Editing a minibinder against serine O-acetyltransferase

The starting design is a helical minibinder of 90 residues with no reliably predicted placement on its target, serine O-acetyltransferase from Pseudomonadota. All structures and binding outcomes here are computed, with no measurements behind them.

Target sequence: MLTINSLDTCSRQELEAYASLIGNRGKLLSGAEIHPRSEIGRRFILDHGWGVVIGETSVIGDDCYMLGGVTLGAAGIAGNSSVKRHPTLGDRVQIGAFARIFGNIHIGNDVFIGTHCCVTYSIASGSIVTLRSETQVVRDGVTPHASDRTA

Starting binder: MSLLTNIEIIELLNKIFQAAKGKIPAKSVKKSDVKKLFKTLDKMTPEDYKSLAKDFRKLEGKLSTGSQHEMNKVMNKFGVDGYLSSEDLQ

Predicted starting complex, target first:
Amino acid sequence: MLTINSLDTCSRQELEAYASLIGNRGKLLSGAEIHPRSEIGRRFILDHGWGVVIGETSVIGDDCYMLGGVTLGAAGIAGNSSVKRHPTLGDRVQIGAFARIFGNIHIGNDVFIGTHCCVTYSIASGSIVTLRSETQVVRDGVTPHASDRTA
Amino acid sequence: MSLLTNIEIIELLNKIFQAAKGKIPAKSVKKSDVKKLFKTLDKMTPEDYKSLAKDFRKLEGKLSTGSQHEMNKVMNKFGVDGYLSSEDLQ
Repeated sequence: MLTINSLDTCSRQELEAYASLIGNRGKLLSGAEIHPRSEIGRRFILDHGWGVVIGETSVIGDDCYMLGGVTLGAAGIAGNSSVKRHPTLGDRVQIGAFARIFGNIHIGNDVFIGTHCCVTYSIASGSIVTLRSETQVVRDGVTPHASDRTA
Repeated sequence: MSLLTNIEIIELLNKIFQAAKGKIPAKSVKKSDVKKLFKTLDKMTPEDYKSLAKDFRKLEGKLSTGSQHEMNKVMNKFGVDGYLSSEDLQ
């Protein structure tokens, strides 16, 4: 089909620019940085999503849930931005706040990743990943000497 | 110049993303519609963006399969903390 009104129609290059501008507006609204080339499935829930970074080559399946502060990042020093270097998540993955998932690794279906976990290797489907909590040290409100600090 | 409804915003965003990826012809998107979109977005309050995201979740299954990944990314970013929760997305 041909139209005479080509001045009112967009080029593909213009549409790519508009898509980028729309994404940038969303980044300002949410505080989440989701790379436009990443792939995210249906019914993705970003709950309290400030500080989320989803890198360029990330793939996320359907029905995934992610809390704030999560990073899907590359391992190592950035150099060649075109290579697959970010995680691939399956379906129904749940990711707790401030978890860090790095590298070209695979997170299987139905995986739960707990708060603050740092994941650098592939995780089999159905797994539960948690961080063993550190015991808090609670002291009276007296200023300690440096030698009083616990190791 | 009239502002777009939530449904019109969703449909136009879908067209823009599909056309940008070459899945539909770029000529299917009018510059005048893109101008309306940005003017509408510029006037939207945080509550308007939350309303838009809620309407998208109701319509998600009715959109073309080829654009659902792109639309999901954008709409999750439009949901502002404290305005969307897992209950709101049901």

Every edit is in the binder, and each mutant is built on and compared with the baseline, the best design up to that point.

The first mutant, p.Ile16Val, shortens a helix 1 side chain whose original contacts are uncertain. It is predicted to improve binding and becomes the baseline. The binder now has a defined position, with Val16 against target Leu15, suggesting that the smaller residue fits better beside the target helix.

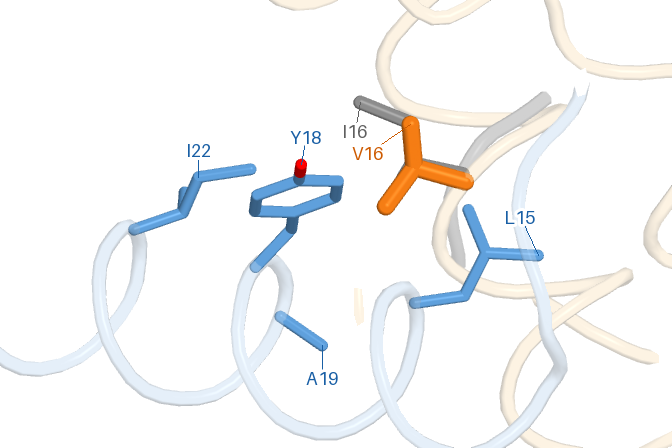
Binder p.Ile16Val, with the old side chain gray, the new one orange, and target Leu15, Tyr18, Ala19 and Ile22 blue. Throughout, dashed lines are the polar contacts of just the one model drawn; the text counts only contacts that most of the models share.

Next comes p.Lys31Glu + p.Glu60Ala + p.Phe78Met. Lys31 in helix 2 forms a salt bridge with target Glu14, Glu60 in helix 3 meets target Arg42 and Arg43, and Phe78 in helix 4 covers target Gly26 and Leu29. Predicted affinity decreases sharply. No dependable placement remains; repulsion between Glu31 and target Glu14 may contribute, though any of the edits could be responsible.

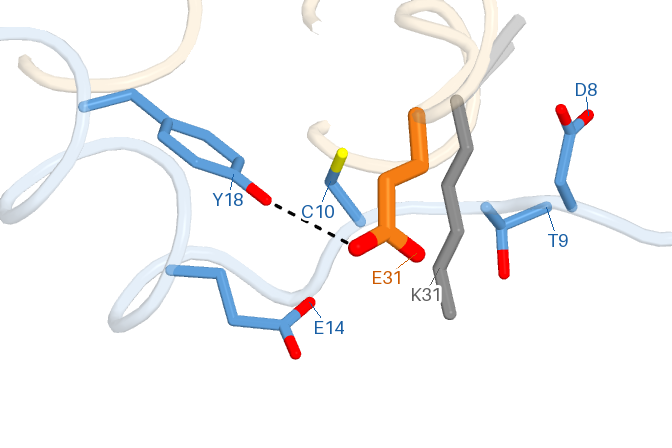
Binder p.Lys31Glu with target Asp8, Cys10 and Glu14.

In p.Lys30Val + p.Val80Lys + p.Ser86Gly, all three sites are in loops. Val80 rests against target Ser30, Leu46 and Gly49, while the others only graze the target. This variant is a weaker predicted binder than the baseline. Lys80 keeps only target Ser30, and binder Asp81 nears the like-charged target Asp47, so poorer packing and repulsion are both plausible causes.

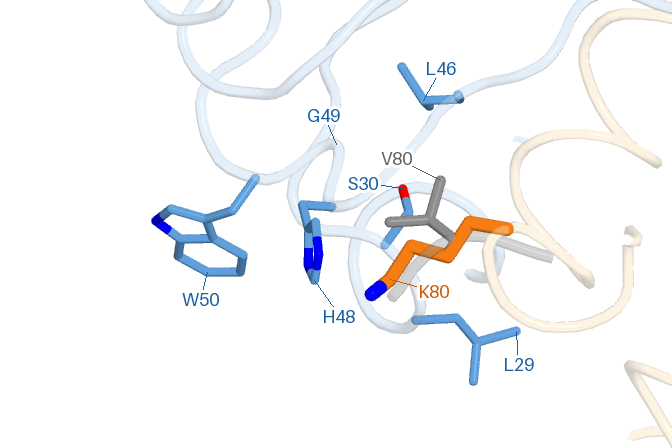
Binder p.Val80Lys with target Ser30, Leu46 and Gly49.

The mutant p.Ser32Thr + p.Val80Thr alters the same valine and a helix 2 serine that hydrogen-bonds to target Asp8. The modelled hold on the target is essentially unchanged, and the baseline stays. Thr80 adds hydrogen bonds to the target backbone at Leu46, His48 and Gly49, which may merely offset desolvation and a bond lost by binder Asn76.

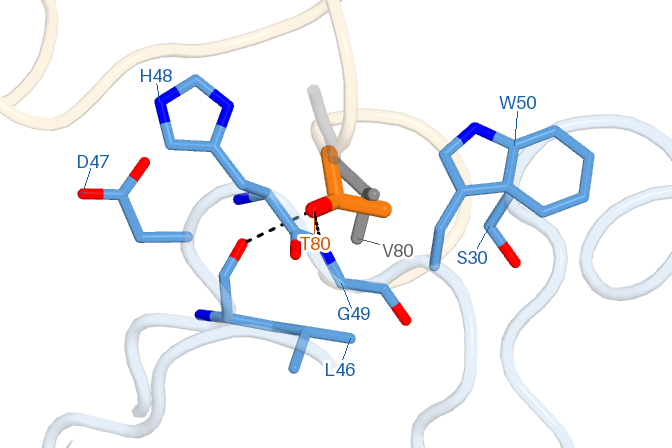
Binder p.Val80Thr with target Leu46, His48 and Gly49.

In helix 1, p.Ile7Lys + p.Val16Ile changes a residue with no lasting target contact and the valine beside target Leu15. It is expected to impair binding. Ile16 still reaches that leucine, but binder Ala19 no longer does. This agrees with a preference for less bulk at position 16, although Lys7 may contribute.

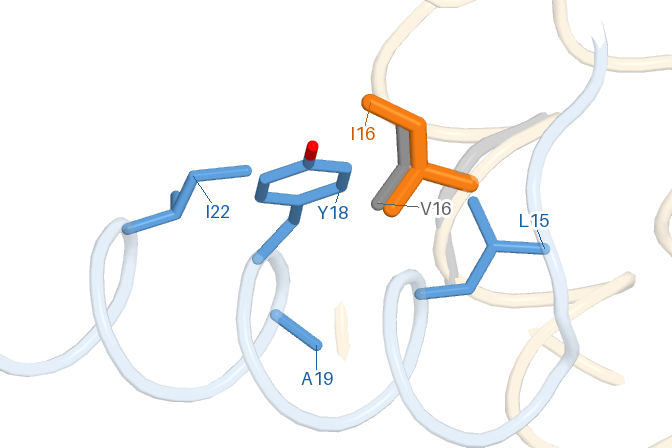
Binder p.Val16Ile with target Leu15, Tyr18 and Ala19.

The next mutant is p.Arg57Asp + p.Asn76Arg + p.Asp81Pro. Arg57 in helix 3 lies against target Arg43, Asn76 in helix 4 hydrogen-bonds to the backbone of target Phe44 and Leu46, and loop residue Asp81 makes only glancing contact. Computed affinity decreases. A like-charge pairing disappears, but so do hydrogen bonds to the target backbone from binder positions 60, 73 and 76, which may outweigh that relief.

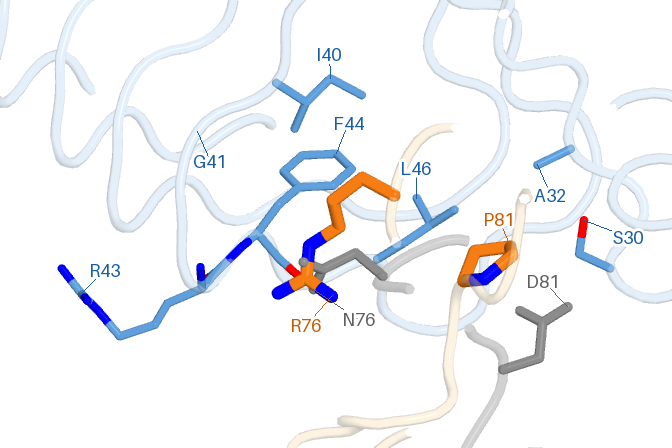
Binder p.Asn76Arg + p.Asp81Pro with target Ile40, Phe44 and Leu46, the old binder overlaid on the new pose.

With p.Glu60Ile + p.Lys73Met, hydrophobic residues replace two that hydrogen-bond to the target backbone: Glu60 at target Arg43, and Lys73, in helix 4, at target Pro36 and Ser38. The variant is predicted to be a far weaker binder. It cannot be placed reliably, perhaps because neither new side chain can supply those bonds.

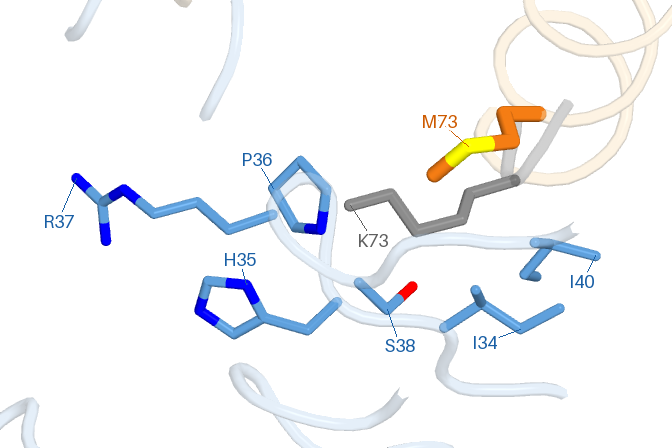
Binder p.Lys73Met with target Ile34, Pro36, Ser38 and Ile40.

In p.Lys21Tyr + p.Ala26Leu + p.Gln68Phe, the helix 1 lysine brushes target Arg12, while loop residues Ala26 and Gln68 meet target Ser11 and Arg12, and target Arg42, respectively. The modelled hold loosens greatly. No clear binding position survives, possibly because the larger side chains crowd the loop contacts.

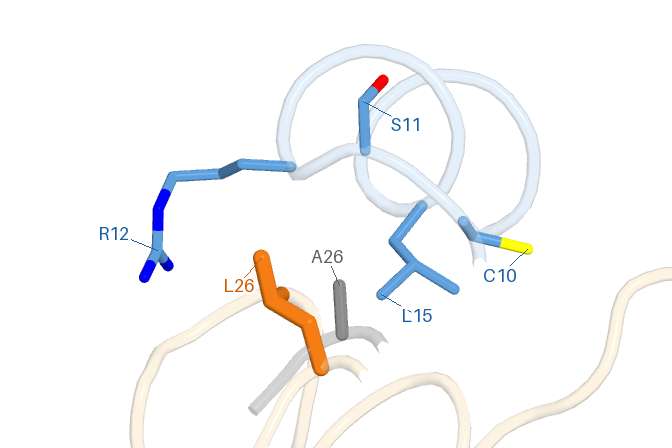
Binder p.Ala26Leu with target Ser11, Arg12 and Leu15.

Next is p.Gly61Asp + p.Asn76Ser + p.Lys77Met. Gly61 in helix 3 skims target Arg42, Asn76 bonds to target Phe44 and Leu46, and Lys77 in helix 4 bonds to the backbone of target Gly23 while lying among target Gly26, Ser30, Ala32 and Ile34. The combination is predicted to improve binding greatly and becomes the baseline. Met77 nestles against target Gly23 and Ile34, Ser76 touches target Phe44, and Asp61 has no persistent partner. Binder Phe17 also gains target Ile22 and Pro36. Methionine may avoid the cost of burying a charge, but its effect is not isolated.

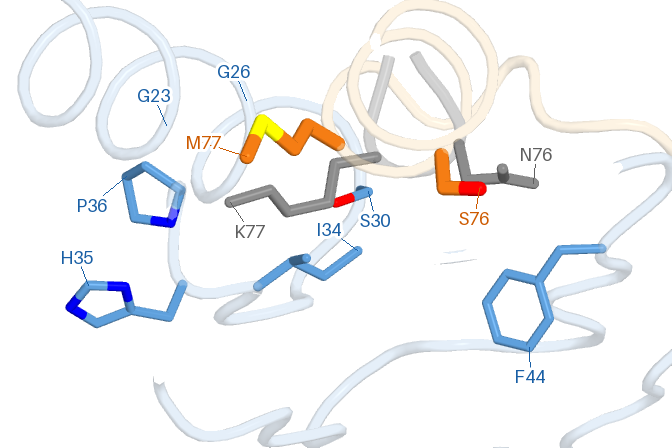
Binder p.Asn76Ser + p.Lys77Met with target Gly23, Ile34 and Phe44.

The single edit p.Asp42Gly replaces a helix 2 residue salt-bridged to target Arg25. Predicted affinity decreases. Glycine hardly reaches the arginine, and binder Phe38 loses it too, suggesting that the charge pair steadies this patch. Glycine may also weaken the helix.

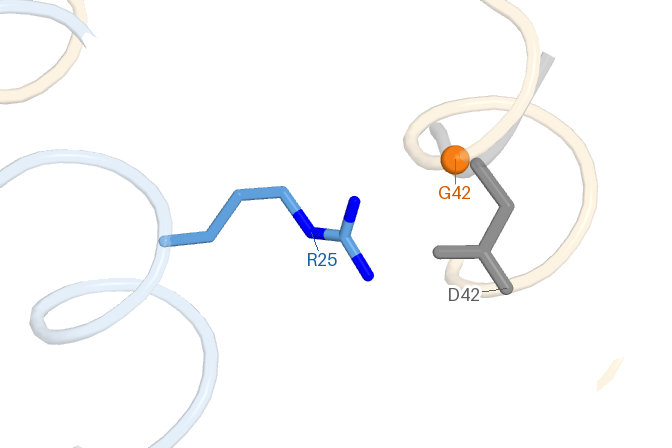
Binder p.Asp42Gly with target Arg25.

The mutant p.Phe17Gly + p.Ala20Glu + p.Gly22Ile spans helix 1 and the following loop. Phe17 contacts target Ala19, Ile22 and Pro36, Ala20 sits against target Leu15 and Glu16, and Gly22 grazes target Arg12. This is a much weaker predicted binder. Its placement becomes uncertain, plausibly through lost hydrophobic packing and an acid pushed toward target Glu16.

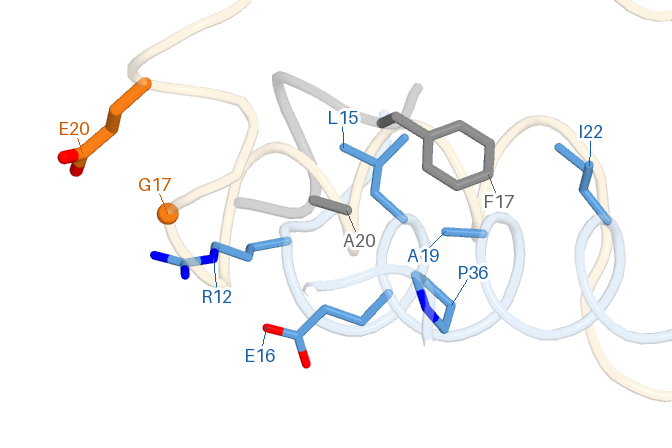
Binder p.Phe17Gly + p.Ala20Glu, overlaid on the earlier design's pose, with target Leu15, Glu16 and Ile22.

In p.Ala19Gly + p.Lys21Met + p.Lys73Met, the helix 1 alanine touches target Leu15, Lys21 now pairs with target Glu39, and Lys73 bonds to target Pro36 and Ser38. The computed hold is about the same, so the edits are not kept. Both methionines lie against target Pro36, and packing may compensate for the lost polar bonds. This casts suspicion on Ile60 in the earlier Met73 mutant, though the baselines differ.

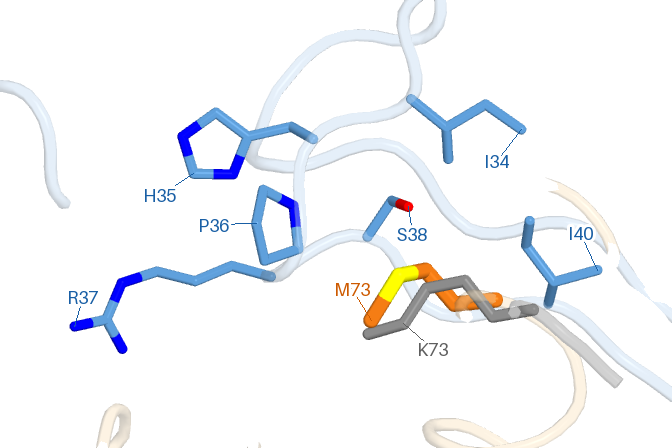
Binder p.Lys73Met with target Pro36, Ser38 and Ile40.

The edit p.Phe38Tyr adds a hydroxyl to a helix 2 ring set among target Tyr18, Leu21, Ile22 and Arg25. It is predicted to impair binding severely. Tyr38 hydrogen-bonds to target Arg25 but loses target Tyr18 and Ile22, suggesting that accommodating the hydroxyl draws the ring from its hydrophobic seat.

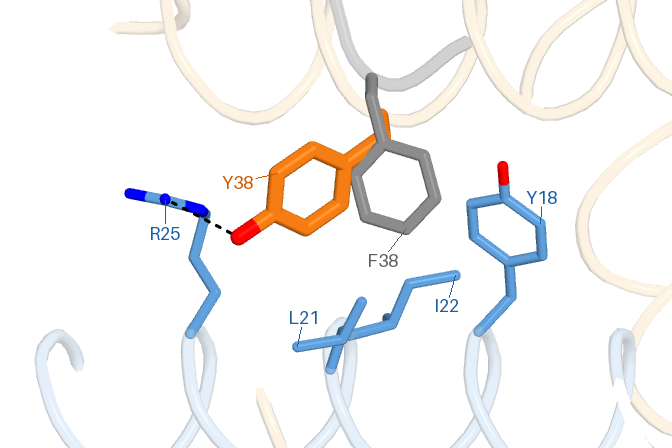
Binder p.Phe38Tyr with target Tyr18, Leu21, Ile22 and Arg25.

Next, p.Lys21Leu + p.Phe38Ala + p.Glu60Asp changes that ring, the lysine paired with target Glu39, and a glutamate now only brushing target Arg42. Predicted affinity decreases steeply. Leu21 meets target Pro36 and Asp60 bonds to the backbone of target Arg43, but Ala38 has no lasting contact and helix 1 loses packing. The missing ring is a likely cause, given the tyrosine result.

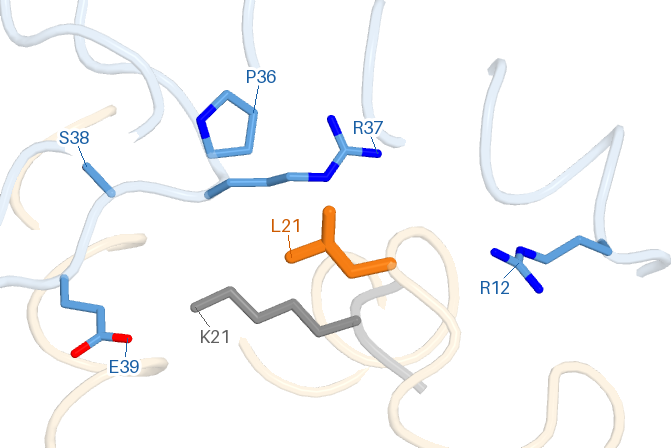
Binder p.Lys21Leu with target Pro36, Arg37 and Glu39.

In p.Val16Ala + p.Phe17Leu, the valine contacts target Leu15 and Ala19, and the phenylalanine target Ala19, Ile22 and Pro36. The variant is a stronger predicted binder and becomes the baseline. Ala16 only skims target Leu15 and Leu17 keeps just target Ala19, so local contacts do not explain the gain. Smaller residues may let the binder settle differently, since its Leu41 backbone and Tyr49 now hydrogen-bond to target Arg25.

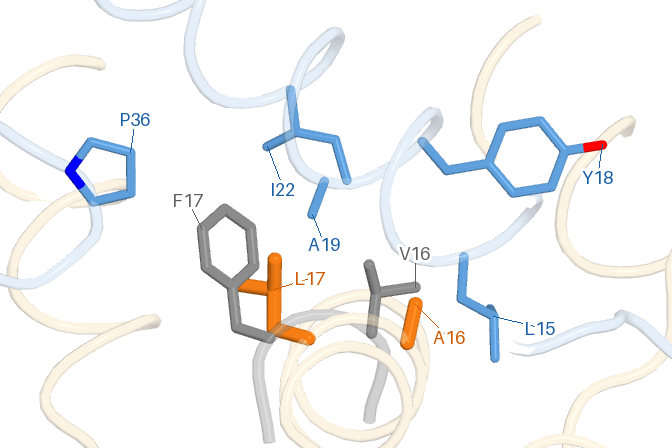
Binder p.Val16Ala + p.Phe17Leu with target Leu15, Ala19, Ile22 and Pro36.

In helix 4, p.His69Arg + p.Lys73Asn replaces a histidine bonded to the backbone of target Ile40 and the lysine lying along target Ile34, Ser38 and Ile40. The modelled hold loosens greatly. The binder shifts, Arg69 scarcely makes contact, and the new bonds to target Arg25 vanish. Asn73 bonds to the backbone of target His35 and Ser38, but seems too short to pack as lysine and methionine do.

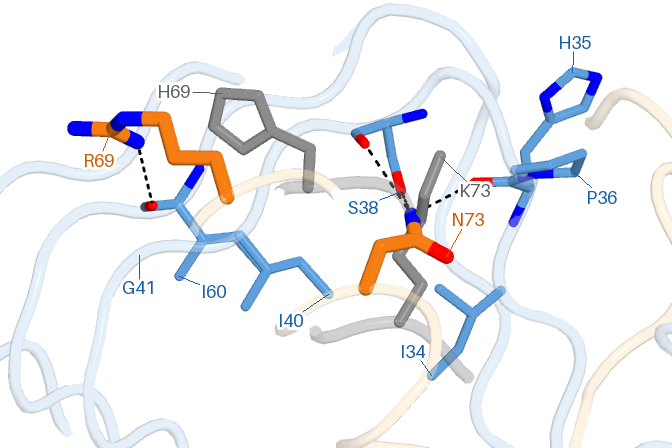
Binder p.His69Arg + p.Lys73Asn with target Ile34, His35, Ser38 and Ile40.

The best design overall is the starting binder with p.Ile16Ala + p.Phe17Leu + p.Gly61Asp + p.Asn76Ser + p.Lys77Met. It is predicted to bind far better than the start, and its interface is modelled with confidence.

Final binder: MSLLTNIEIIELLNKALQAAKGKIPAKSVKKSDVKKLFKTLDKMTPEDYKSLAKDFRKLEDKLSTGSQHEMNKVMSMFGVDGYLSSEDLQ

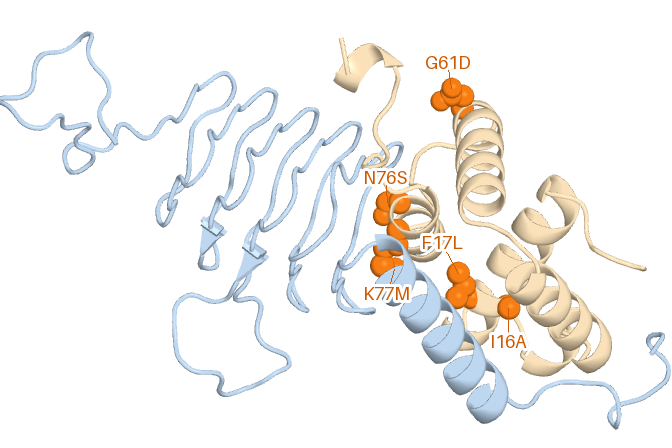
The final complex, with the target pale blue, the binder pale orange and side chains that differ from the start as orange spheres.

The predictions favor well-fitted hydrophobic packing along the target's helical stretch from Leu15 to Ser30. On the binder, that means phenylalanine at 38 and a small residue at 16, with Leu17, Met77 and Phe78 supported only through combined edits. Around this core they favor complementary charges: binder Asp42 with target Arg25 and, less directly tested, binder Lys31 with target Glu14 and binder Asp61, which in the final model pairs with target Arg42 and Arg43. Binder Glu60, His69 and Lys73 hydrogen-bond to the target's loop backbone and appear worth keeping, although position 73 can accept methionine in one combination.

The predictions argue against tyrosine at binder position 38, glycine at 42 and isoleucine at 16. More tentatively, they discourage alanine at 38, lysine at 80, bulk at 26, and acidic side chains facing target Glu14 or Glu16.